Interviewer: How does a binder grip a site where greasy strand surfaces lie beside a loop bearing both an acid and a base? It has to cover the nonpolar side chains without stranding polar groups away from water. Here the target is a PilZ domain-containing protein from Gammaproteobacteria, and the binder is a nanobody.

Target sequence: MSAPHTQFEDTCEITGIDNDVTVTGEILQFREHEFITAMIDRSARVSLRWNDRAHVYVGTFGGVEFESPGPKAITGPKRLGGAR

Starting nanobody: QVQLQESGGGLVQAGGSLTLSCAVSGLDFSRLIMGWFRQAPGKEREFVAAITGLGRFTYYTDSVKGRFTISRDNAKNTVFLQMNSLKPEDTAVYYCAALDPLNGGSDPKSLGYDYWGQGTQVTVSS

Predicted starting complex, target first:
């Protein structure tokens, strides 16, 4: 666990590298800067691993390479005059 | 329980067309990767085509690209293989298969599918 208060969206964009097609992945498991397991197209379970040099998660499914920047962090409610 | 039933096989002349169908029951069809495989006499079963649950991704073995089209109708729990420009080397028993993503296997082109039909014969004469 990297941050106790950081939350992330439960989906992420996943892009096929060869054809540049982007789909929404439903996240099954996520650890920031380590891995994503996601479901695409309701039936395809893809596993992506963080690539430190490329700063994206990468993996393959059906012989096709996919990448994702990962889920977006959820910004907490803004507080007037207060802490963040 | 789970049943996969192929239909549509038969004898056809080279250059002809056939449509195979596979009806699926006992599962949540739209959550399955569906595949077609074939086995010619004296050869190993080989991958032909696969389609993901909502039809967004399709895969084909090289020898059938441009000639075969996989599709699915989730309202009828049925997957199809449209085979055009058939050649004698397409002669084989064709099998329908289903891959459940929750069972850990994830390669749509492998023989690691969870459920299999009994097959339908396609014979292409010259």
């Amino acid at each position: 666990m990297s941050a106790p208060h950081t939350q992330f969206e439960d989906t992420c964009e996943i892009t096929g590298i060869d054809n540049d097609v982007t789909v929404t992945g439903e996240i099954l498991q996520f650890r920031e800067h380590e891995f994503i397991t996601a479901m695409i197209d309701r039936s395809a379970r893809v596993s992506l691993r963080w690539n430190d040099r490329a700063h994206v998660y990468v993996g393959t499914f059906g012989g096709v390479e996919f990448e994702s920047p990962g889920p977006k962090a959820i910004t907490g409610p803004k507080r007037l005059g207060g802490a963040r | 329980q789970v049943q996969l039933q192929e239909s549509g096989g038969g004898l056809v002349q080279a250059g002809g067309s056939l449509t195979l169908s596979c009806a699926v029951s006992g599962l949540d069809f739209s959550r399955l990767i569906m595949g077609w495989f074939r086995q010619a006499p004296g050869k190993e079963r080989e991958f032909v085509a696969a389609i993901t649950g909502l039809g967004r991704f399709t895969y084909y073995t090289d020898s059938v690209k441009g000639r075969f089209t996989i599709s699915r109708d989730n309202a009828k729990n049925t997957v199809f293989l449209q085979m055009n420009s058939l050649k004698p080397e397409d002669t084989a028993v064709y099998y329908c298969a289903a891959l459940d993503p929750l069972n850990g296997g994830s390669d749509p082109k492998s023989l690691g599918y969870d459920y299999w039909g009994q097959g339908t014969q396609v014979t292409v004469s010259s």

Designer: The structures and the effects at their interfaces are all computed predictions, not measurements. Numbering runs sequentially along each chain, not by an antibody scheme.

Interviewer: The first mutant changes the nanobody's Leu54 to Lys and Arg56 to Leu, both in CDR2. What happens?

Designer: The predicted effect is negative, so the starting design remains the running best. Lys54 keeps leucine's contacts with target Asp41 and Arg42, while Leu56 keeps arginine's and adds target Val21. Placing a positive charge beside Arg42, or removing one near Asp41, may be the cost, but the two can't be separated.

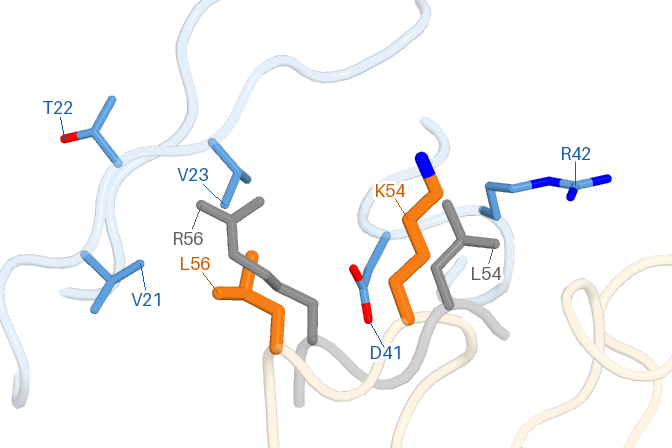
Leu54 to Lys and Arg56 to Leu near target Val21, Val23, Asp41 and Arg42, with old side chains gray, new ones orange and target residues blue. Dashes in these pictures mark polar contacts in a single prediction; the text follows the consensus of the predictions, so the two can differ.

Interviewer: What about Leu54 to Asn, with Pro101 to Leu in CDR3?

Designer: That pair has a strongly negative predicted effect. Leu54 rests against target Asp41 and Arg42, and Pro101 against target Met39 and Ser43. The mutant can't be placed reliably on the target, so there are no new contacts to explain the loss.

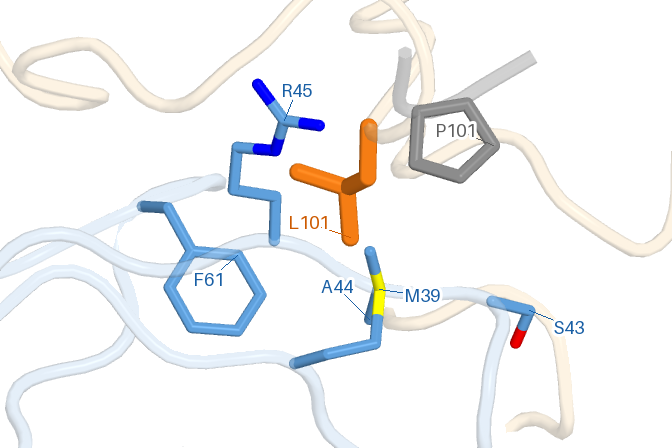
Pro101 to Leu beside target Met39, Ser43 and Arg45.

Interviewer: And Tyr59 to Phe, in CDR2?

Designer: The predicted effect is strongly positive, and this becomes the running best. Both rings lie against target Phe61 and Gly62, but phenylalanine also reaches Val64, and the binder's Phe57 gains target Val21. Losing the hydroxyl probably lets the ring settle into a nonpolar patch without burying a polar group.

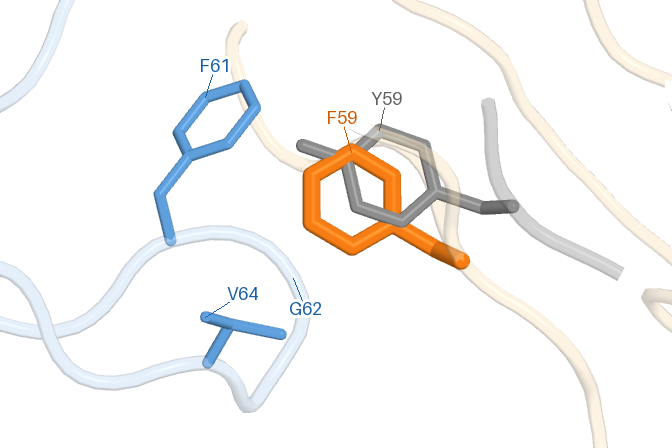
Tyr59 to Phe with target Phe61, Gly62 and Val64.

Interviewer: With Phe59 carried forward, how does Leu54 to Ser fare?

Designer: It is strongly negative in the prediction. The backbone hydrogen bond to target Asp41 survives, but the packing against Asp41 and Arg42 goes, as does the salt bridge from binder Asp28 to target Arg42. Serine seems too short to cover that loop, where even charged residues offer carbon atoms to lean on.

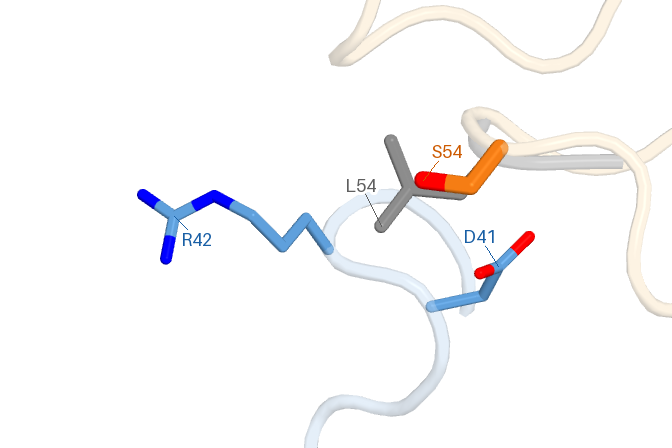
Leu54 to Ser beside target Asp41 and Arg42.

Interviewer: Suppose Ile33 to Asn, in CDR1, comes with Thr52 to Arg, in CDR2.

Designer: The predicted effect is large and negative. In the running best, Ile33 touches target Ser43, Ala44 and Phe61, and Thr52 hydrogen-bonds to target Asp41. No trustworthy arrangement emerges for the mutant, so lost nonpolar contact and crowding are only candidate causes.

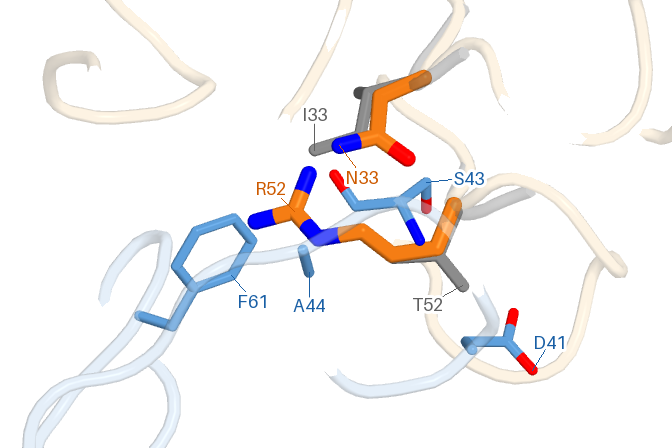
Ile33 to Asn and Thr52 to Arg, overlaid on the earlier design's pose, with target Asp41, Ser43, Ala44 and Phe61.

Interviewer: What does Phe59 to Leu do?

Designer: Its predicted effect is negative. Leucine still meets target Gly62 and Val64 but loses Phe61. That suggests being hydrophobic isn't enough here, and that a ring's reach toward the target's own ring matters.

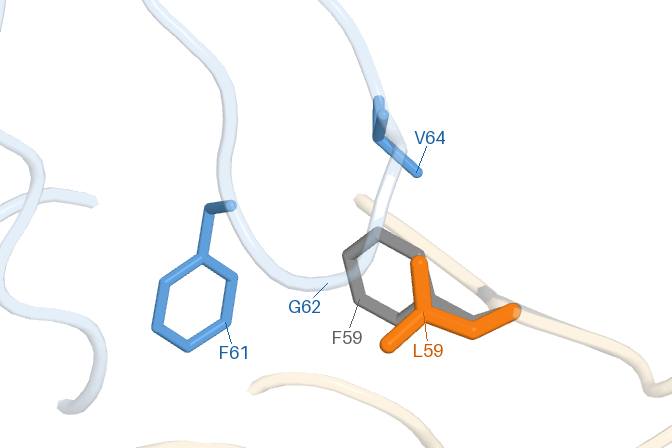
Phe59 to Leu with target Phe61, Gly62 and Val64.

Interviewer: How about Arg56 to His together with Pro101 to Ala?

Designer: The predicted effect is positive, and both mutations join the running best. His56 retains arginine's packing against target Val21, Val23 and Asp41 and its backbone hydrogen bonds to Asn19 and Asp41, then adds another hydrogen bond to Asp41. Ala101 keeps target Met39 but gives up Ser43 and a backbone bond to Arg45. Histidine's ring can donate to a carboxylate, which may explain the gain, though neither mutation is seen alone.

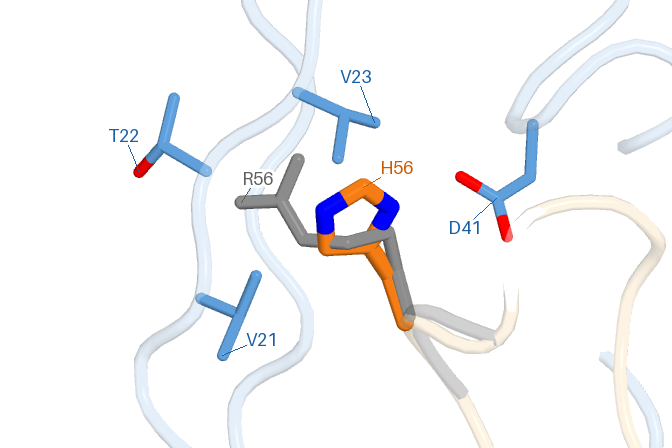
Arg56 to His near target Val21, Val23 and Asp41.

Interviewer: From there, what comes of Phe57 to Trp plus Phe59 to Leu, both in CDR2?

Designer: A strongly negative predicted effect. Phe57 sits among target Asn19, Val21, Val23, Ile40 and Phe66. Tryptophan keeps those and adds Gly16, Asp41 and a hydrogen bond to Asn19, but Leu59 loses target Phe61 and only grazes Gly62 and Val64. Leu59 alone is unfavorable in the earlier background, so tryptophan's share is unclear.

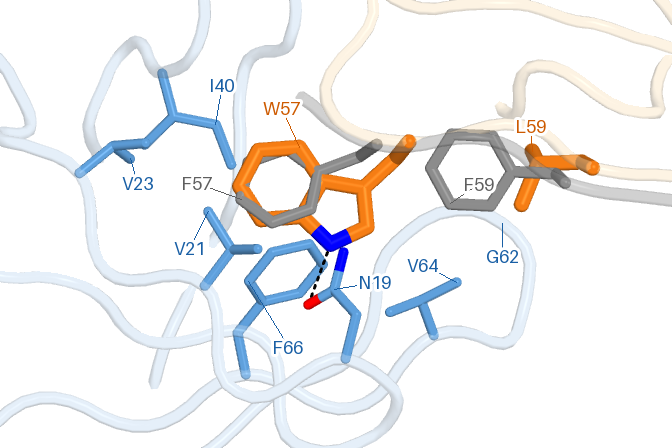
Phe57 to Trp and Phe59 to Leu among target Asn19, Val21, Ile40, Val64 and Phe66.

Interviewer: And Phe57 to Pro by itself?

Designer: The predicted effect is heavily negative, and the model finds no dependable way to seat the nanobody. Proline removes the ring covering that mostly hydrophobic patch and restricts the backbone, either of which could unsettle CDR2.

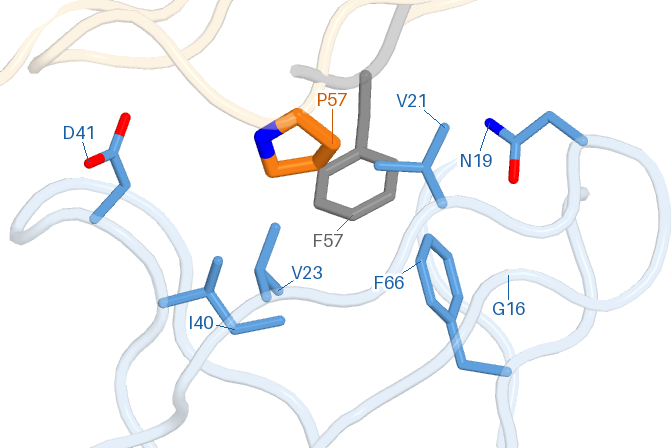
Phe57 to Pro with target Val21, Val23, Ile40 and Phe66.

Interviewer: In CDR3, what about Ser106 to Thr?

Designer: The predicted effect is neutral, so serine stays. It only brushes target Arg45 and Phe61, whereas threonine leans on Arg45. The added methyl group apparently buys little there.

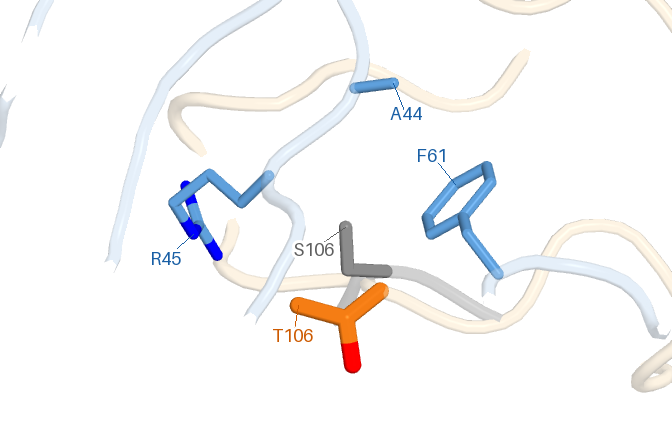
Ser106 to Thr near target Ala44, Arg45 and Phe61.

Interviewer: What happens with Gly53 to Pro, in CDR2?

Designer: There the predicted effect is strongly negative. Glycine's backbone hydrogen bond to target Ser43 gives way to proline touching Asp41. Binder Arg31 picks up a backbone bond to Ser43, but binder Ile33 loses target Ser43 and Phe61, and binder Ala101 loses target Met39. Proline lacks an amide hydrogen and glycine's flexibility, so it plausibly shifts the whole fit.

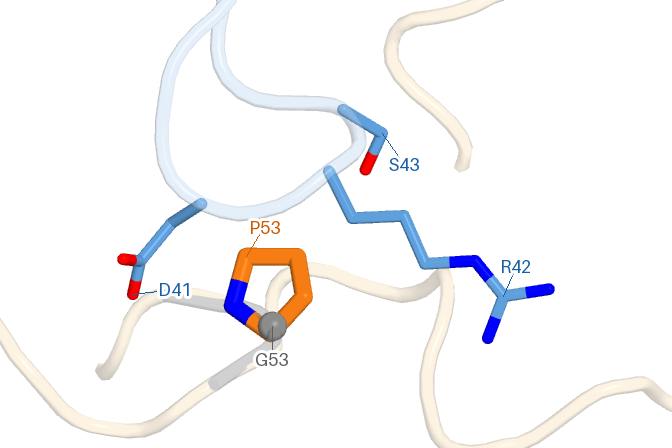
Gly53 to Pro beside target Asp41, Arg42 and Ser43.

Interviewer: And Gly105 to Asp, in CDR3?

Designer: Essentially no change is predicted, and it isn't kept. Neither residue makes lasting contact with the target, so the new charge seems to find no partner.

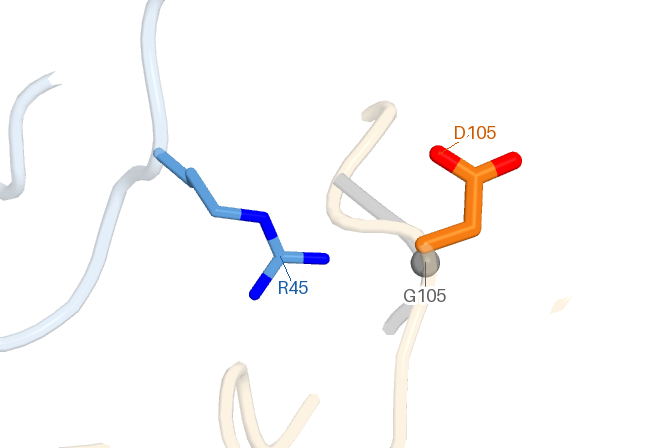
Gly105 to Asp with target Arg45.

Interviewer: How does Gly55 to Ser, in CDR2, turn out?

Designer: Its predicted effect is sharply negative. Both residues make the backbone hydrogen bond to target Asp41, so the contacts don't explain it. Perhaps this turn needs backbone angles that glycine adopts more easily.

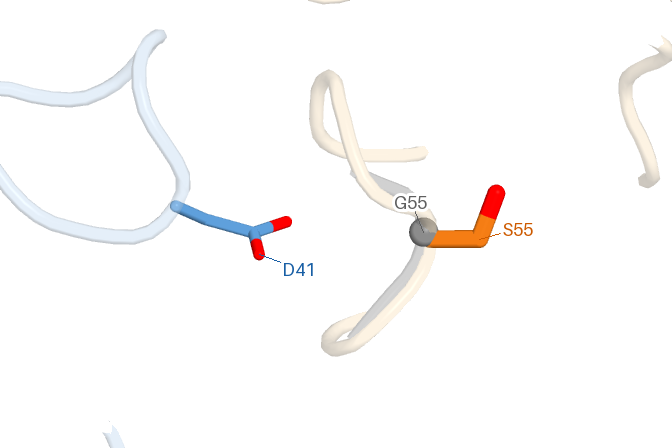
Gly55 to Ser beside target Asp41.

Interviewer: What about Ala101 to Leu?

Designer: The prediction is about level, and alanine remains. Leucine extends from target Met39 to Ser43 and Arg45 without evident benefit. That tolerance hints that Asn54 is the trouble in the earlier pair containing Leu101, although the background differs.

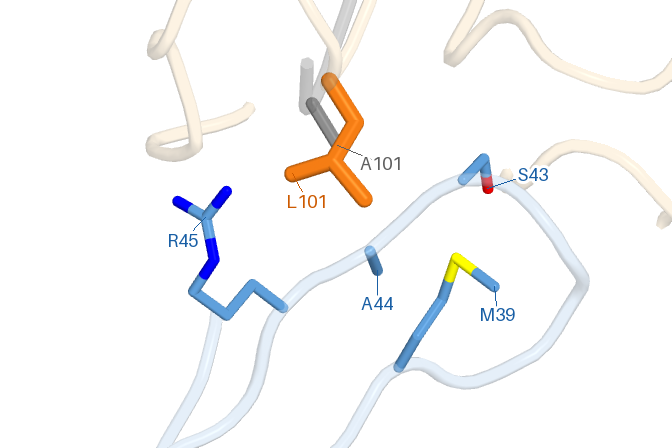
Ala101 to Leu with target Met39, Ser43 and Arg45.

Interviewer: Suppose Leu54 to Ser is combined with Phe59 to Tyr.

Designer: Together they have a strongly negative predicted effect. Ser54 keeps its backbone bond but loses the packing against target Asp41 and Arg42. Tyr59 retains target Phe61, Gly62 and even Val64, so phenylalanine's earlier advantage may owe more to shedding the hydroxyl than to reaching Val64.

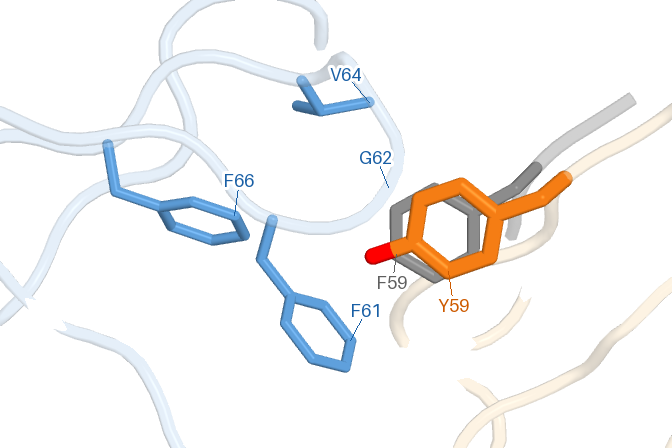
Phe59 to Tyr near target Phe61, Gly62 and Val64.

Interviewer: What does Thr52 to Arg do alone?

Designer: The predicted effect is strongly negative, with no credible placement on the target. Threonine nestles against target Asp41 and hydrogen-bonds to it. Arginine offers a complementary charge but is probably too long for the space. This mutation could also account for the earlier result with Asn33.

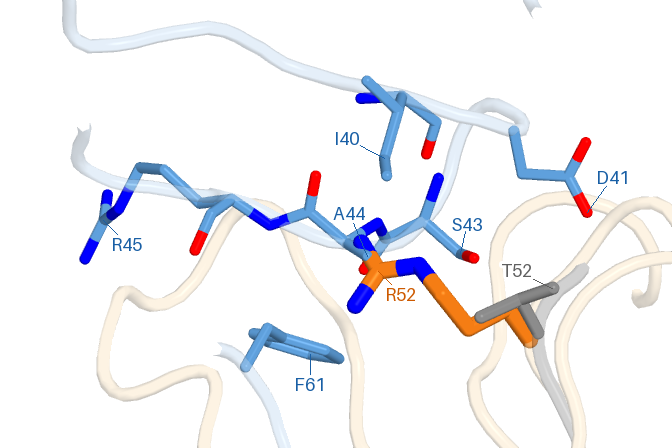
Thr52 to Arg, overlaid on the earlier design's pose, with target Ile40, Asp41 and Ser43.

Interviewer: And Leu54 to Ser alone, now that His56 and Ala101 are present?

Designer: The predicted effect is negative, though less severe than before. Once again the backbone bond to target Asp41 persists while the packing against Asp41 and Arg42 disappears, which points to leucine's side chain as a contributor in its own right.

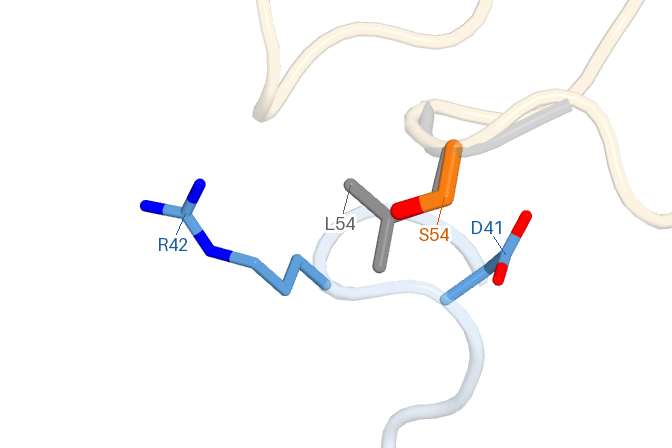
Leu54 to Ser with target Asp41 and Arg42.

Interviewer: Which design is best overall?

Designer: The one carrying Tyr59 to Phe, Arg56 to His and Pro101 to Ala. Against the start, the predicted effect is strongly positive, and the interface is modelled with confidence.

Final nanobody: QVQLQESGGGLVQAGGSLTLSCAVSGLDFSRLIMGWFRQAPGKEREFVAAITGLGHFTFYTDSVKGRFTISRDNAKNTVFLQMNSLKPEDTAVYYCAALDALNGGSDPKSLGYDYWGQGTQVTVSS

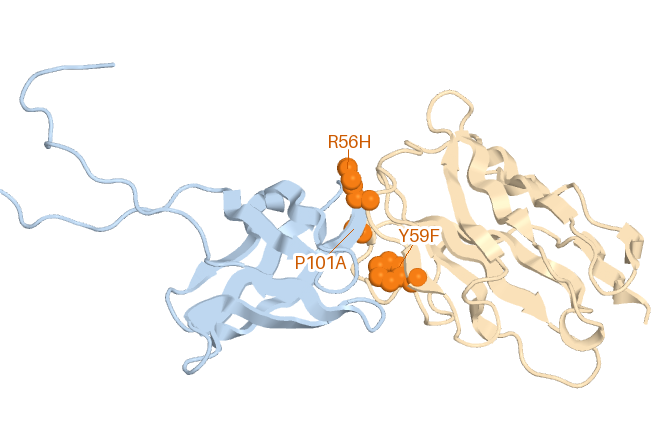
The final complex, with the target pale blue, the binder pale orange and side chains that differ from the start as orange spheres.

Interviewer: So what does this target want from a binder?

Designer: The predictions favor a CDR2 fitted closely around the target's Asp41 loop: compact, hydrogen-bonding Thr52, glycines at 53 and 55, and nonpolar Leu54. His56 is favored too, at least alongside Ala101. On the neighboring hydrophobic surface they favor plain aromatic rings, with Phe57 over target Val21, Val23, Ile40 and Phe66, and Phe59 against target Phe61 and Val64. The binder's Ile33, Pro108 and Lys109 complete the interface, though no mutant isolates them, while positions 101, 105 and 106 appear more forgiving. The predictions disfavor arginine at 52, proline at 53 or 57, serine at 54 or 55, and either adding a hydroxyl or removing the ring at 59.